Biochemist: The target is an SGNH hydrolase domain-containing protein from the Enterobacter cloacae complex: MITVNQEKLDIVAAMKPQRVVITWMMTGVNSIQIPQEAVAGILDTINLIKRVSPESKIIVIGPVPQWKQNLVAVMLKYWDEFHTYPPKYMDFELDKSMFTWDEALKSGLEPHGVKYISALNEMCNEQGCITRVGDGVKDLSAADWGHLTPASSAYLVDKIKGQLLN

The starting binder, a nanobody numbered sequentially along its chain, is: QVQLQESGGGLVQAGGSLRLSCAGSGRLFDNYALAWFRQAPGKEREFVSSIQWDGDLTVYRDSVKGRFTIARDNAANAVYLQMNSLKPEDTAVYYCAAADYKSRKRYWGQGTQVTVSS

Computed backbone of the complex, before any changes:
Amino acid sequence: MITVNQEKLDIVAAMKPQRVVITWMMTGVNSIQIPQEAVAGILDTINLIKRVSPESKIIVIGPVPQWKQNLVAVMLKYWDEFHTYPPKYMDFELDKSMFTWDEALKSGLEPHGVKYISALNEMCNEQGCITRVGDGVKDLSAADWGHLTPASSAYLVDKIKGQLLN
Amino acid sequence: QVQLQESGGGLVQAGGSLRLSCAGSGRLFDNYALAWFRQAPGKEREFVSSIQWDGDLTVYRDSVKGRFTIARDNAANAVYLQMNSLKPEDTAVYYCAAADYKSRKRYWGQGTQVTVSS
Repeated sequence: MITVNQEKLDIVAAMKPQRVVITWMMTGVNSIQIPQEAVAGILDTINLIKRVSPESKIIVIGPVPQWKQNLVAVMLKYWDEFHTYPPKYMDFELDKSMFTWDEALKSGLEPHGVKYISALNEMCNEQGCITRVGDGVKDLSAADWGHLTPASSAYLVDKIKGQLLN
Repeated sequence: QVQLQESGGGLVQAGGSLRLSCAGSGRLFDNYALAWFRQAPGKEREFVSSIQWDGDLTVYRDSVKGRFTIARDNAANAVYLQMNSLKPEDTAVYYCAAADYKSRKRYWGQGTQVTVSS
């Protein structure tokens, strides 16, 4: 089901990088109905990479927070409904299925020697998931329902850089 | 302080078009998001579209993608919603909203009625 781009495989084969980082994309989730299919597809991709670059360390970054609609809309809806600015962390209109996917990906991949980094672990807490990393519109955590803004991408990378380089 | 006034609503047959306008009084800054919401009788108010005041990001609810276009005119201090291929389910009061994420203040217009007849 999940396939790696042949151009990306050719780059890996030529470069022989020390580390290859795989990120889970939201559009892939829409075409896959159960986590077991995603795990299988990611493992197939990892096997293809190892065939062309056996010394590469493979790192998988799990899903980022997703919202039931665009985050700007979620924020404005919260503000309208509760008459207060949304909290920094919240579960209002959060798509909580991503936690199920995160758990399934981690438990399915780590037994196969894959280093798994949970983005949700870094971006969420008991109150929900982060809505912003600064005070401007461009500092919202998501640009839409689930793609990180440049500012929140930088925030995530900063939080996980030790895991990436370890 | 920002005040918002919608115009351009009305009655239109299915398949037709309308262009909604939202005129702002008071300065709108780069840290603002401008949005259209709509509310049909007996239903919750719902997000339709938004645009950052600096213009780089437009967002649409799925049911209006390809039919509606949001645009801004910073010189006129206005935001627009071009609504094409209108359907009876688009019937609602349409509200313009501005959100100042830095000061954490919000502004709503009074709404304009859009009615799409079959």

Where do they meet?

Structural biologist: At a helical stretch of the target bearing L76, W79 and D80, and at loops carrying N70, Y85 and V137. All structures and outcomes here are computed, without experimental confirmation. Each candidate is built on and compared with the best design so far, the reference.

Biochemist: In the binder's CDR3, D100 grazes target W79. Is D100G neutral for binding?

Structural biologist: No, it's predicted to be detrimental. No reliable pose emerges, so I can only suggest that glycine makes the loop too flexible.

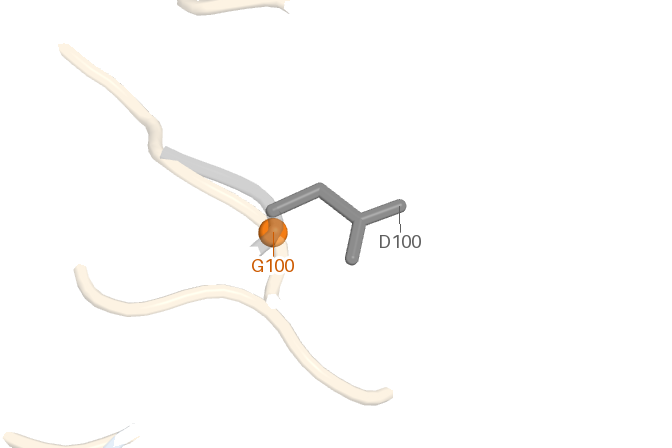
D100G laid onto the earlier pose, with old side chains gray, new ones orange and target residues, when close enough to appear, blue. Each close-up shows one of several predicted models, with close polar atoms joined by dashes; the text follows the consensus of the predictions, so the two can differ.

Biochemist: CDR2's L57 rests against target A143. Does L57I sacrifice binding strength?

Structural biologist: No, predicted strength is preserved, and the reference stays. Isoleucine makes no lasting contact, suggesting that touching A143 contributes little.

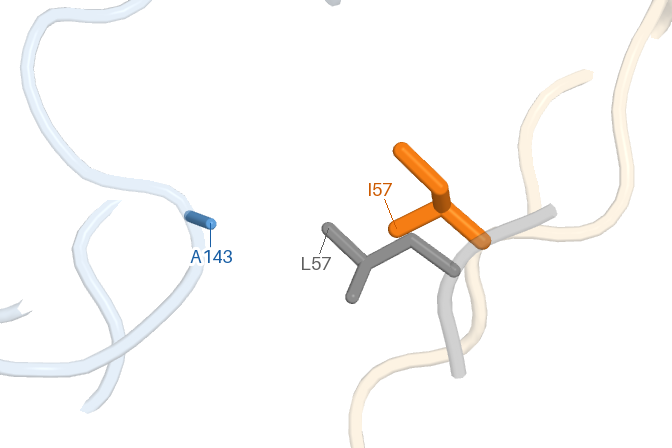
L57I beside target A143.

Biochemist: CDR1's A33 skims target V72 and V137, while CDR3's Y101 lies against M75, Y85, G136, V137 and L140. True or false: A33I+Y101M weakens binding.

Structural biologist: False, predicted binding strengthens, making this the reference. Both new residues meet target V137, and M101 also retains Y85. They may fit this hydrophobic patch better, though neither earns separate credit.

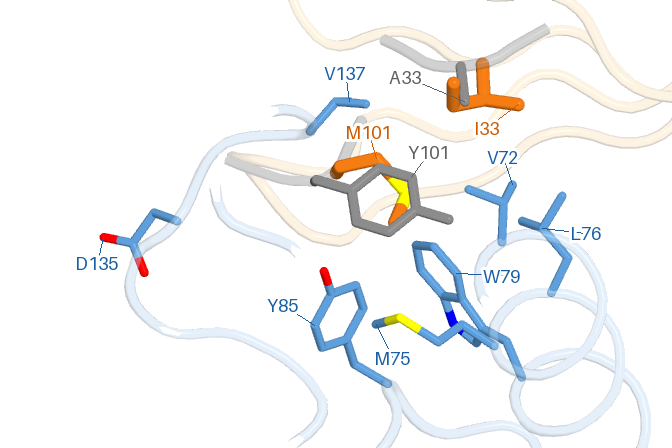
A33I+Y101M amid target V72, M75, Y85 and V137.

Biochemist: With I33 now against target V137, would I33S hurt the binder's grip?

Structural biologist: Yes, predicted binding weakens greatly. Serine only brushes V72 and V137, and a new salt bridge from binder D54 to target K138 doesn't compensate. Position 33 probably needs nonpolar bulk.

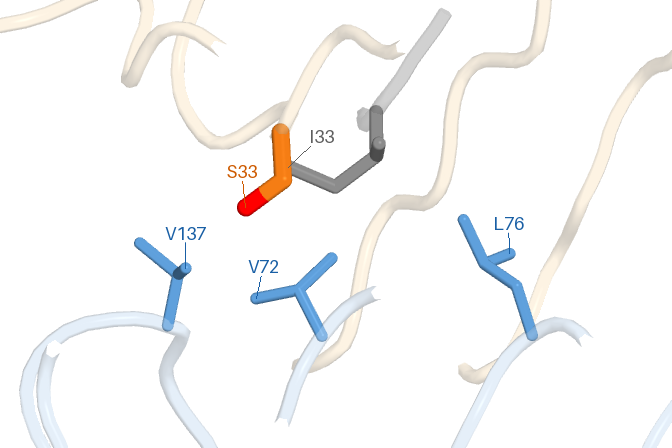
I33S near target V72, L76 and V137.

Biochemist: Back to D100, still just brushing target W79. Is D100S neutral?

Structural biologist: No, it's predicted to be beneficial and becomes the reference. Serine also only brushes W79, but binder M101 gains target L140. Perhaps serine sheds the charge without loosening the loop as glycine might.

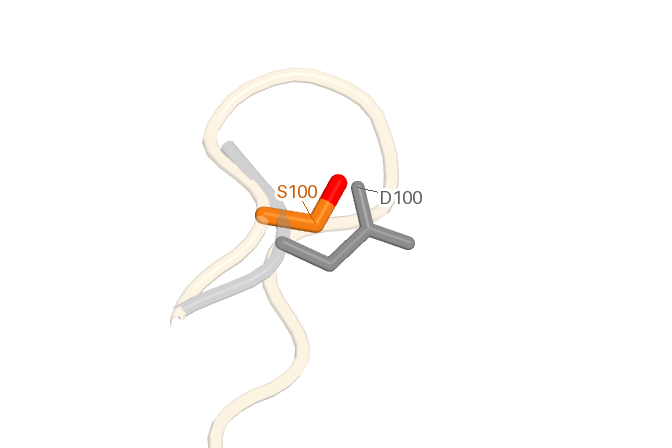
D100S in the binder.

Biochemist: CDR2's V59 sits against target N70 and V72. Does V59G sacrifice strength?

Structural biologist: Yes, predicted strength drops. Glycine hardly reaches N70, and binder W108 loses target D80. Removing the side chain probably leaves a gap.

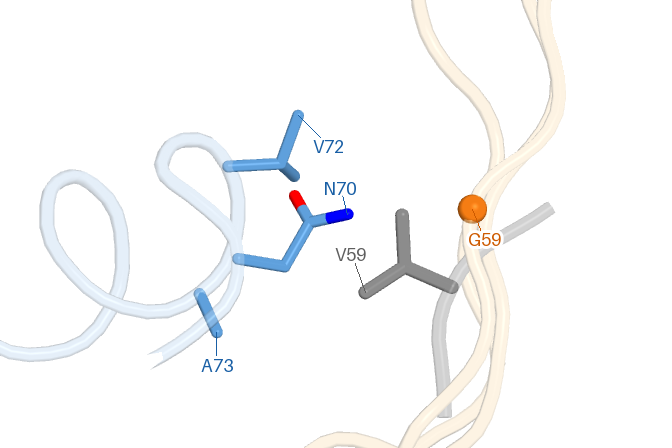
V59G near target N70, V72 and A73.

Biochemist: CDR2's Q52 grazes target V137, and CDR3's K105 grazes W79. True or false: Q52W+K105M makes a weaker binder.

Structural biologist: True, it's predicted to be weaker. Tryptophan presses on target V137 and K138, while methionine still only grazes W79. The pose shifts: binder R45 loses its salt bridge to target D80, and binder E44 gains one to K77. Tryptophan's bulk may be responsible, but the changes aren't separated.

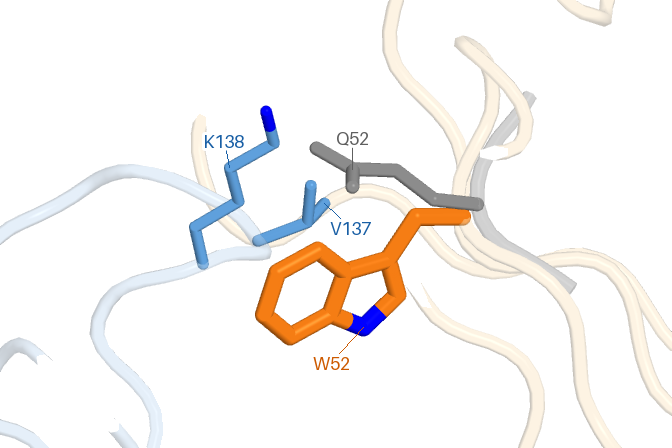
Q52W by target V137 and K138, with the old binder laid onto the new pose.

Biochemist: Binder M101 contacts target M75, Y85 and L140, with a backbone hydrogen bond to Y85, and K105 skims W79. Would M101I+K105L hurt the grip?

Structural biologist: Yes, modelled binding is far weaker. Isoleucine keeps the Y85 interactions and meets V137, but loses M75 and L140; leucine merely skims W79. A shorter, branched residue may fill methionine's space poorly, although K105L could share the blame.

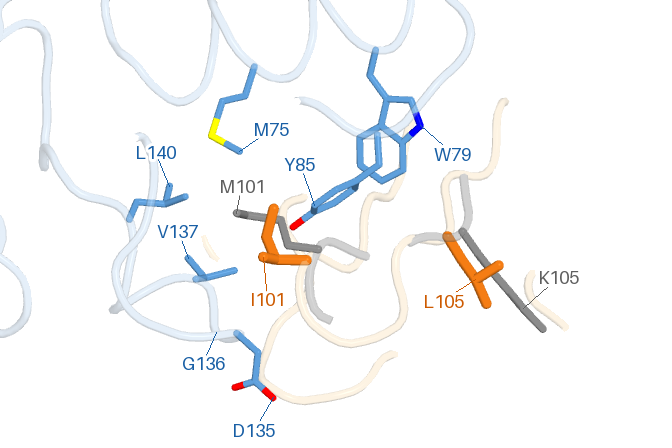
M101I+K105L with target M75, W79, Y85, V137 and L140.

Biochemist: Is V59A neutral, given that valine leans on target N70 and V72?

Structural biologist: No, it's computed to be detrimental. Alanine scarcely reaches N70 and A143, and binder F47 loses target L76. Like glycine, it seems too small.

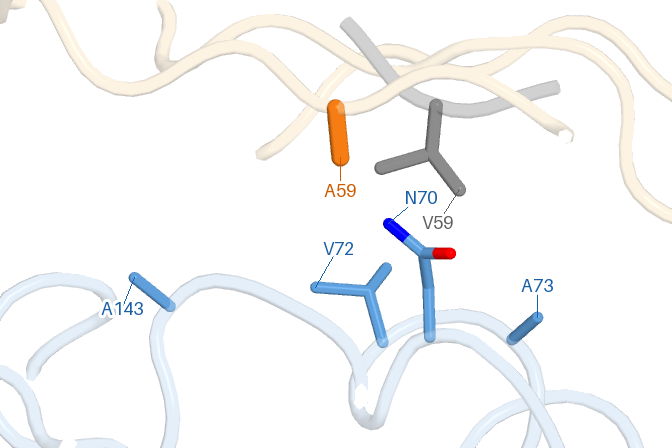
V59A near target N70, V72 and A143.

Biochemist: CDR3's A99 lies against target W79. Does A99L sacrifice strength?

Structural biologist: No, predicted strength improves, and this becomes the reference. Leucine spans target L76 and W79, plausibly burying more of the helix's hydrophobic face. The pose shifts, bringing binder I33, F37 and F47 onto target L140, A73 and N70, respectively. Binder R45 gives up its D80 salt bridge, and F47 leaves L76.

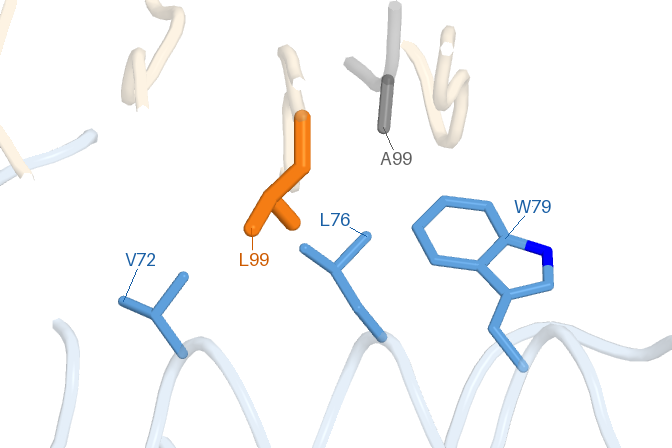
A99L beside target V72, L76 and W79.

Biochemist: CDR3's R106 lies along target L76, W79 and D80, forming a salt bridge with D80. True or false: R106I weakens binding.

Structural biologist: True, predicted binding falls sharply. Isoleucine keeps L76 and W79 but cannot pair with D80. Backbone hydrogen bonds from binder M101 to target Y85 and binder K102 to target D135 also disappear. Hydrophobic contact alone seems insufficient here.

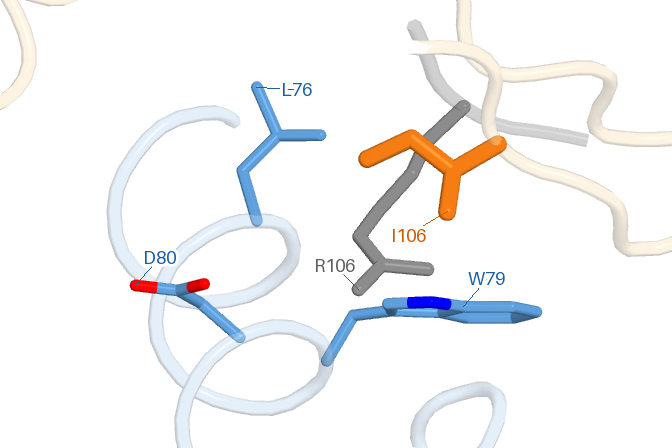
R106I with target L76, W79 and D80.

Biochemist: Would R106V, replacing that same D80 partner, hurt the grip?

Structural biologist: Yes, it's expected to weaken binding greatly. Valine likewise holds L76 and W79 without D80, while binder F37 and F47 lose target A73 and N70. The missing salt bridge is the likely common cause.

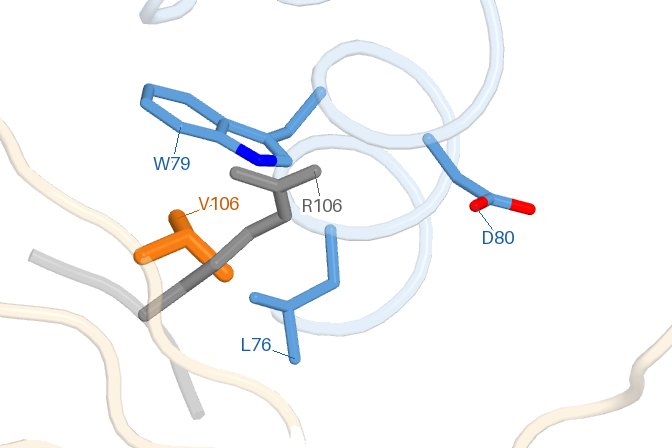
R106V with target L76, W79 and D80.

Biochemist: CDR1's L28 and D30 have no consistent target contact. Is L28T+D30S neutral?

Structural biologist: Yes, neutral in the predictions, so the reference stands. Some binder contacts rearrange around target K138, but neither new residue engages the target, which may explain the tolerance.

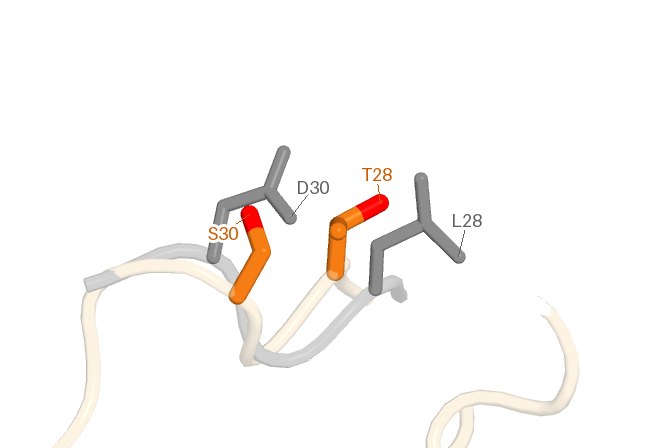
L28T+D30S in the binder.

Biochemist: CDR3's R104 rests on target Y85. Does R104S sacrifice strength?

Structural biologist: Yes, a great deal of predicted strength. Serine still contacts Y85, though binder M101 loses target M75. The contacts don't readily explain so large a drop.

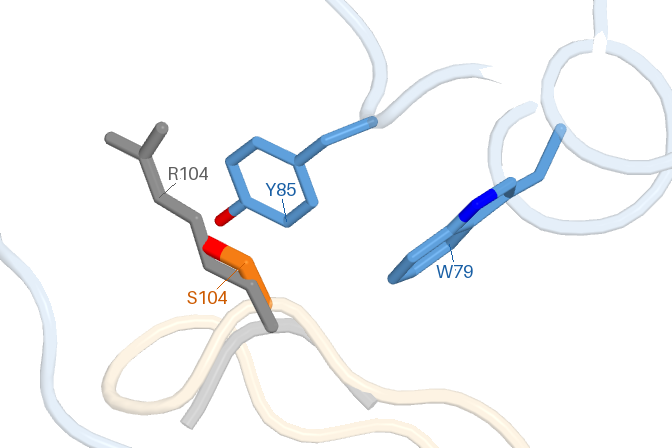
R104S near target W79 and Y85.

Biochemist: Returning to R106, on target L76, W79 and D80, true or false: R106E makes a weaker binder.

Structural biologist: True, it's predicted to be much weaker. Glutamate retains only W79, and its negative charge probably repels D80, which arginine attracts.

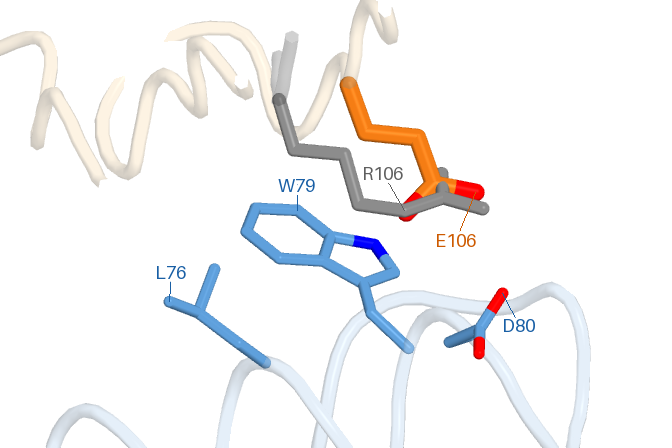
R106E with target L76, W79 and D80.

Biochemist: Binder D30 has no regular partner on the target. Would D30S alone hurt the grip?

Structural biologist: No, modelled binding holds steady, and the reference is unchanged. Serine just grazes target V137, and binder W53 and L57 replace Q52 against target K138. Position 30 again looks peripheral.

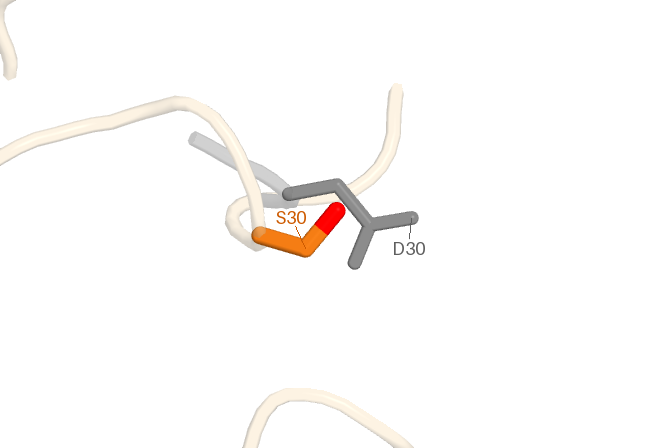
D30S in the binder.

Biochemist: CDR3's A97 lightly touches target L76. Is A97P neutral?

Structural biologist: No, it's predicted to be highly detrimental. Proline has no stable target contact, binder Q52 stops packing against target V137 and K138, and M101 loses target M75. Proline's rigid ring and missing amide hydrogen may distort the base of CDR3.

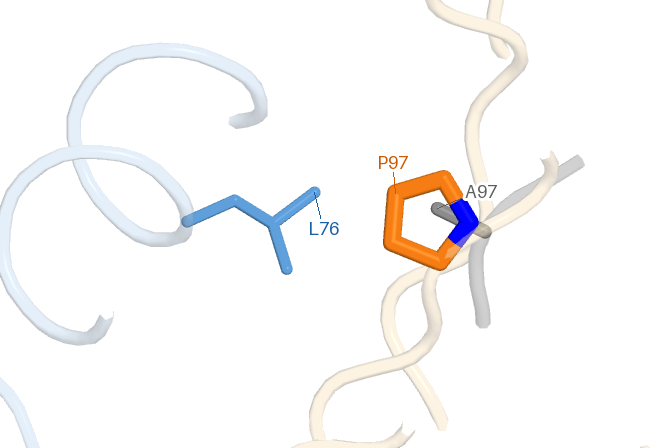
A97P near target L76.

Biochemist: Which design comes out best?

Structural biologist: The one carrying A33I+A99L+D100S+Y101M, predicted to bind far better than the start, with a confidently modelled interface: QVQLQESGGGLVQAGGSLRLSCAGSGRLFDNYILAWFRQAPGKEREFVSSIQWDGDLTVYRDSVKGRFTIARDNAANAVYLQMNSLKPEDTAVYYCAALSMKSRKRYWGQGTQVTVSS

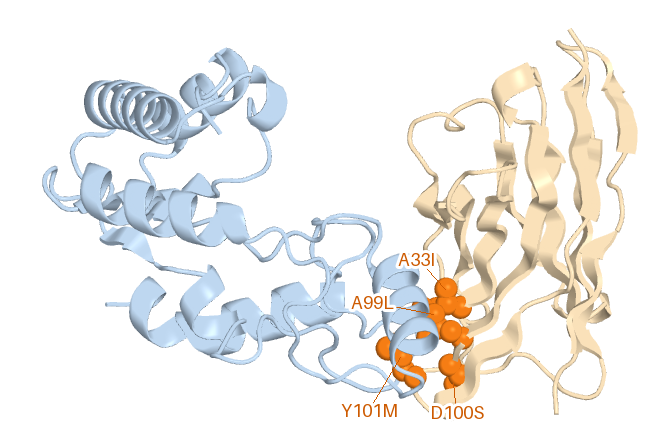
The final complex, with the target pale blue, the binder pale orange and side chains that differ from the start as orange spheres.

Biochemist: So what does this target want from a binder?

Structural biologist: The predictions favor nonpolar side chains with enough reach: isoleucine at 33 against target V72, V137 and L140, leucine at 99 against L76 and W79, and methionine at 101 among M75, Y85, V137 and L140, though its contribution is never isolated. The binder's framework residues F37, F47 and W108 also cover the helix.

They favor arginine at binder position 106, where it offers both packing and a charge for target D80, along with arginine at 104, valine at 59, and serine over aspartate or glycine at 100. They argue against shrinking 33, 59 or 104, removing or reversing the charge at 106, putting proline at 97, and the pairs Q52W+K105M and M101I+K105L.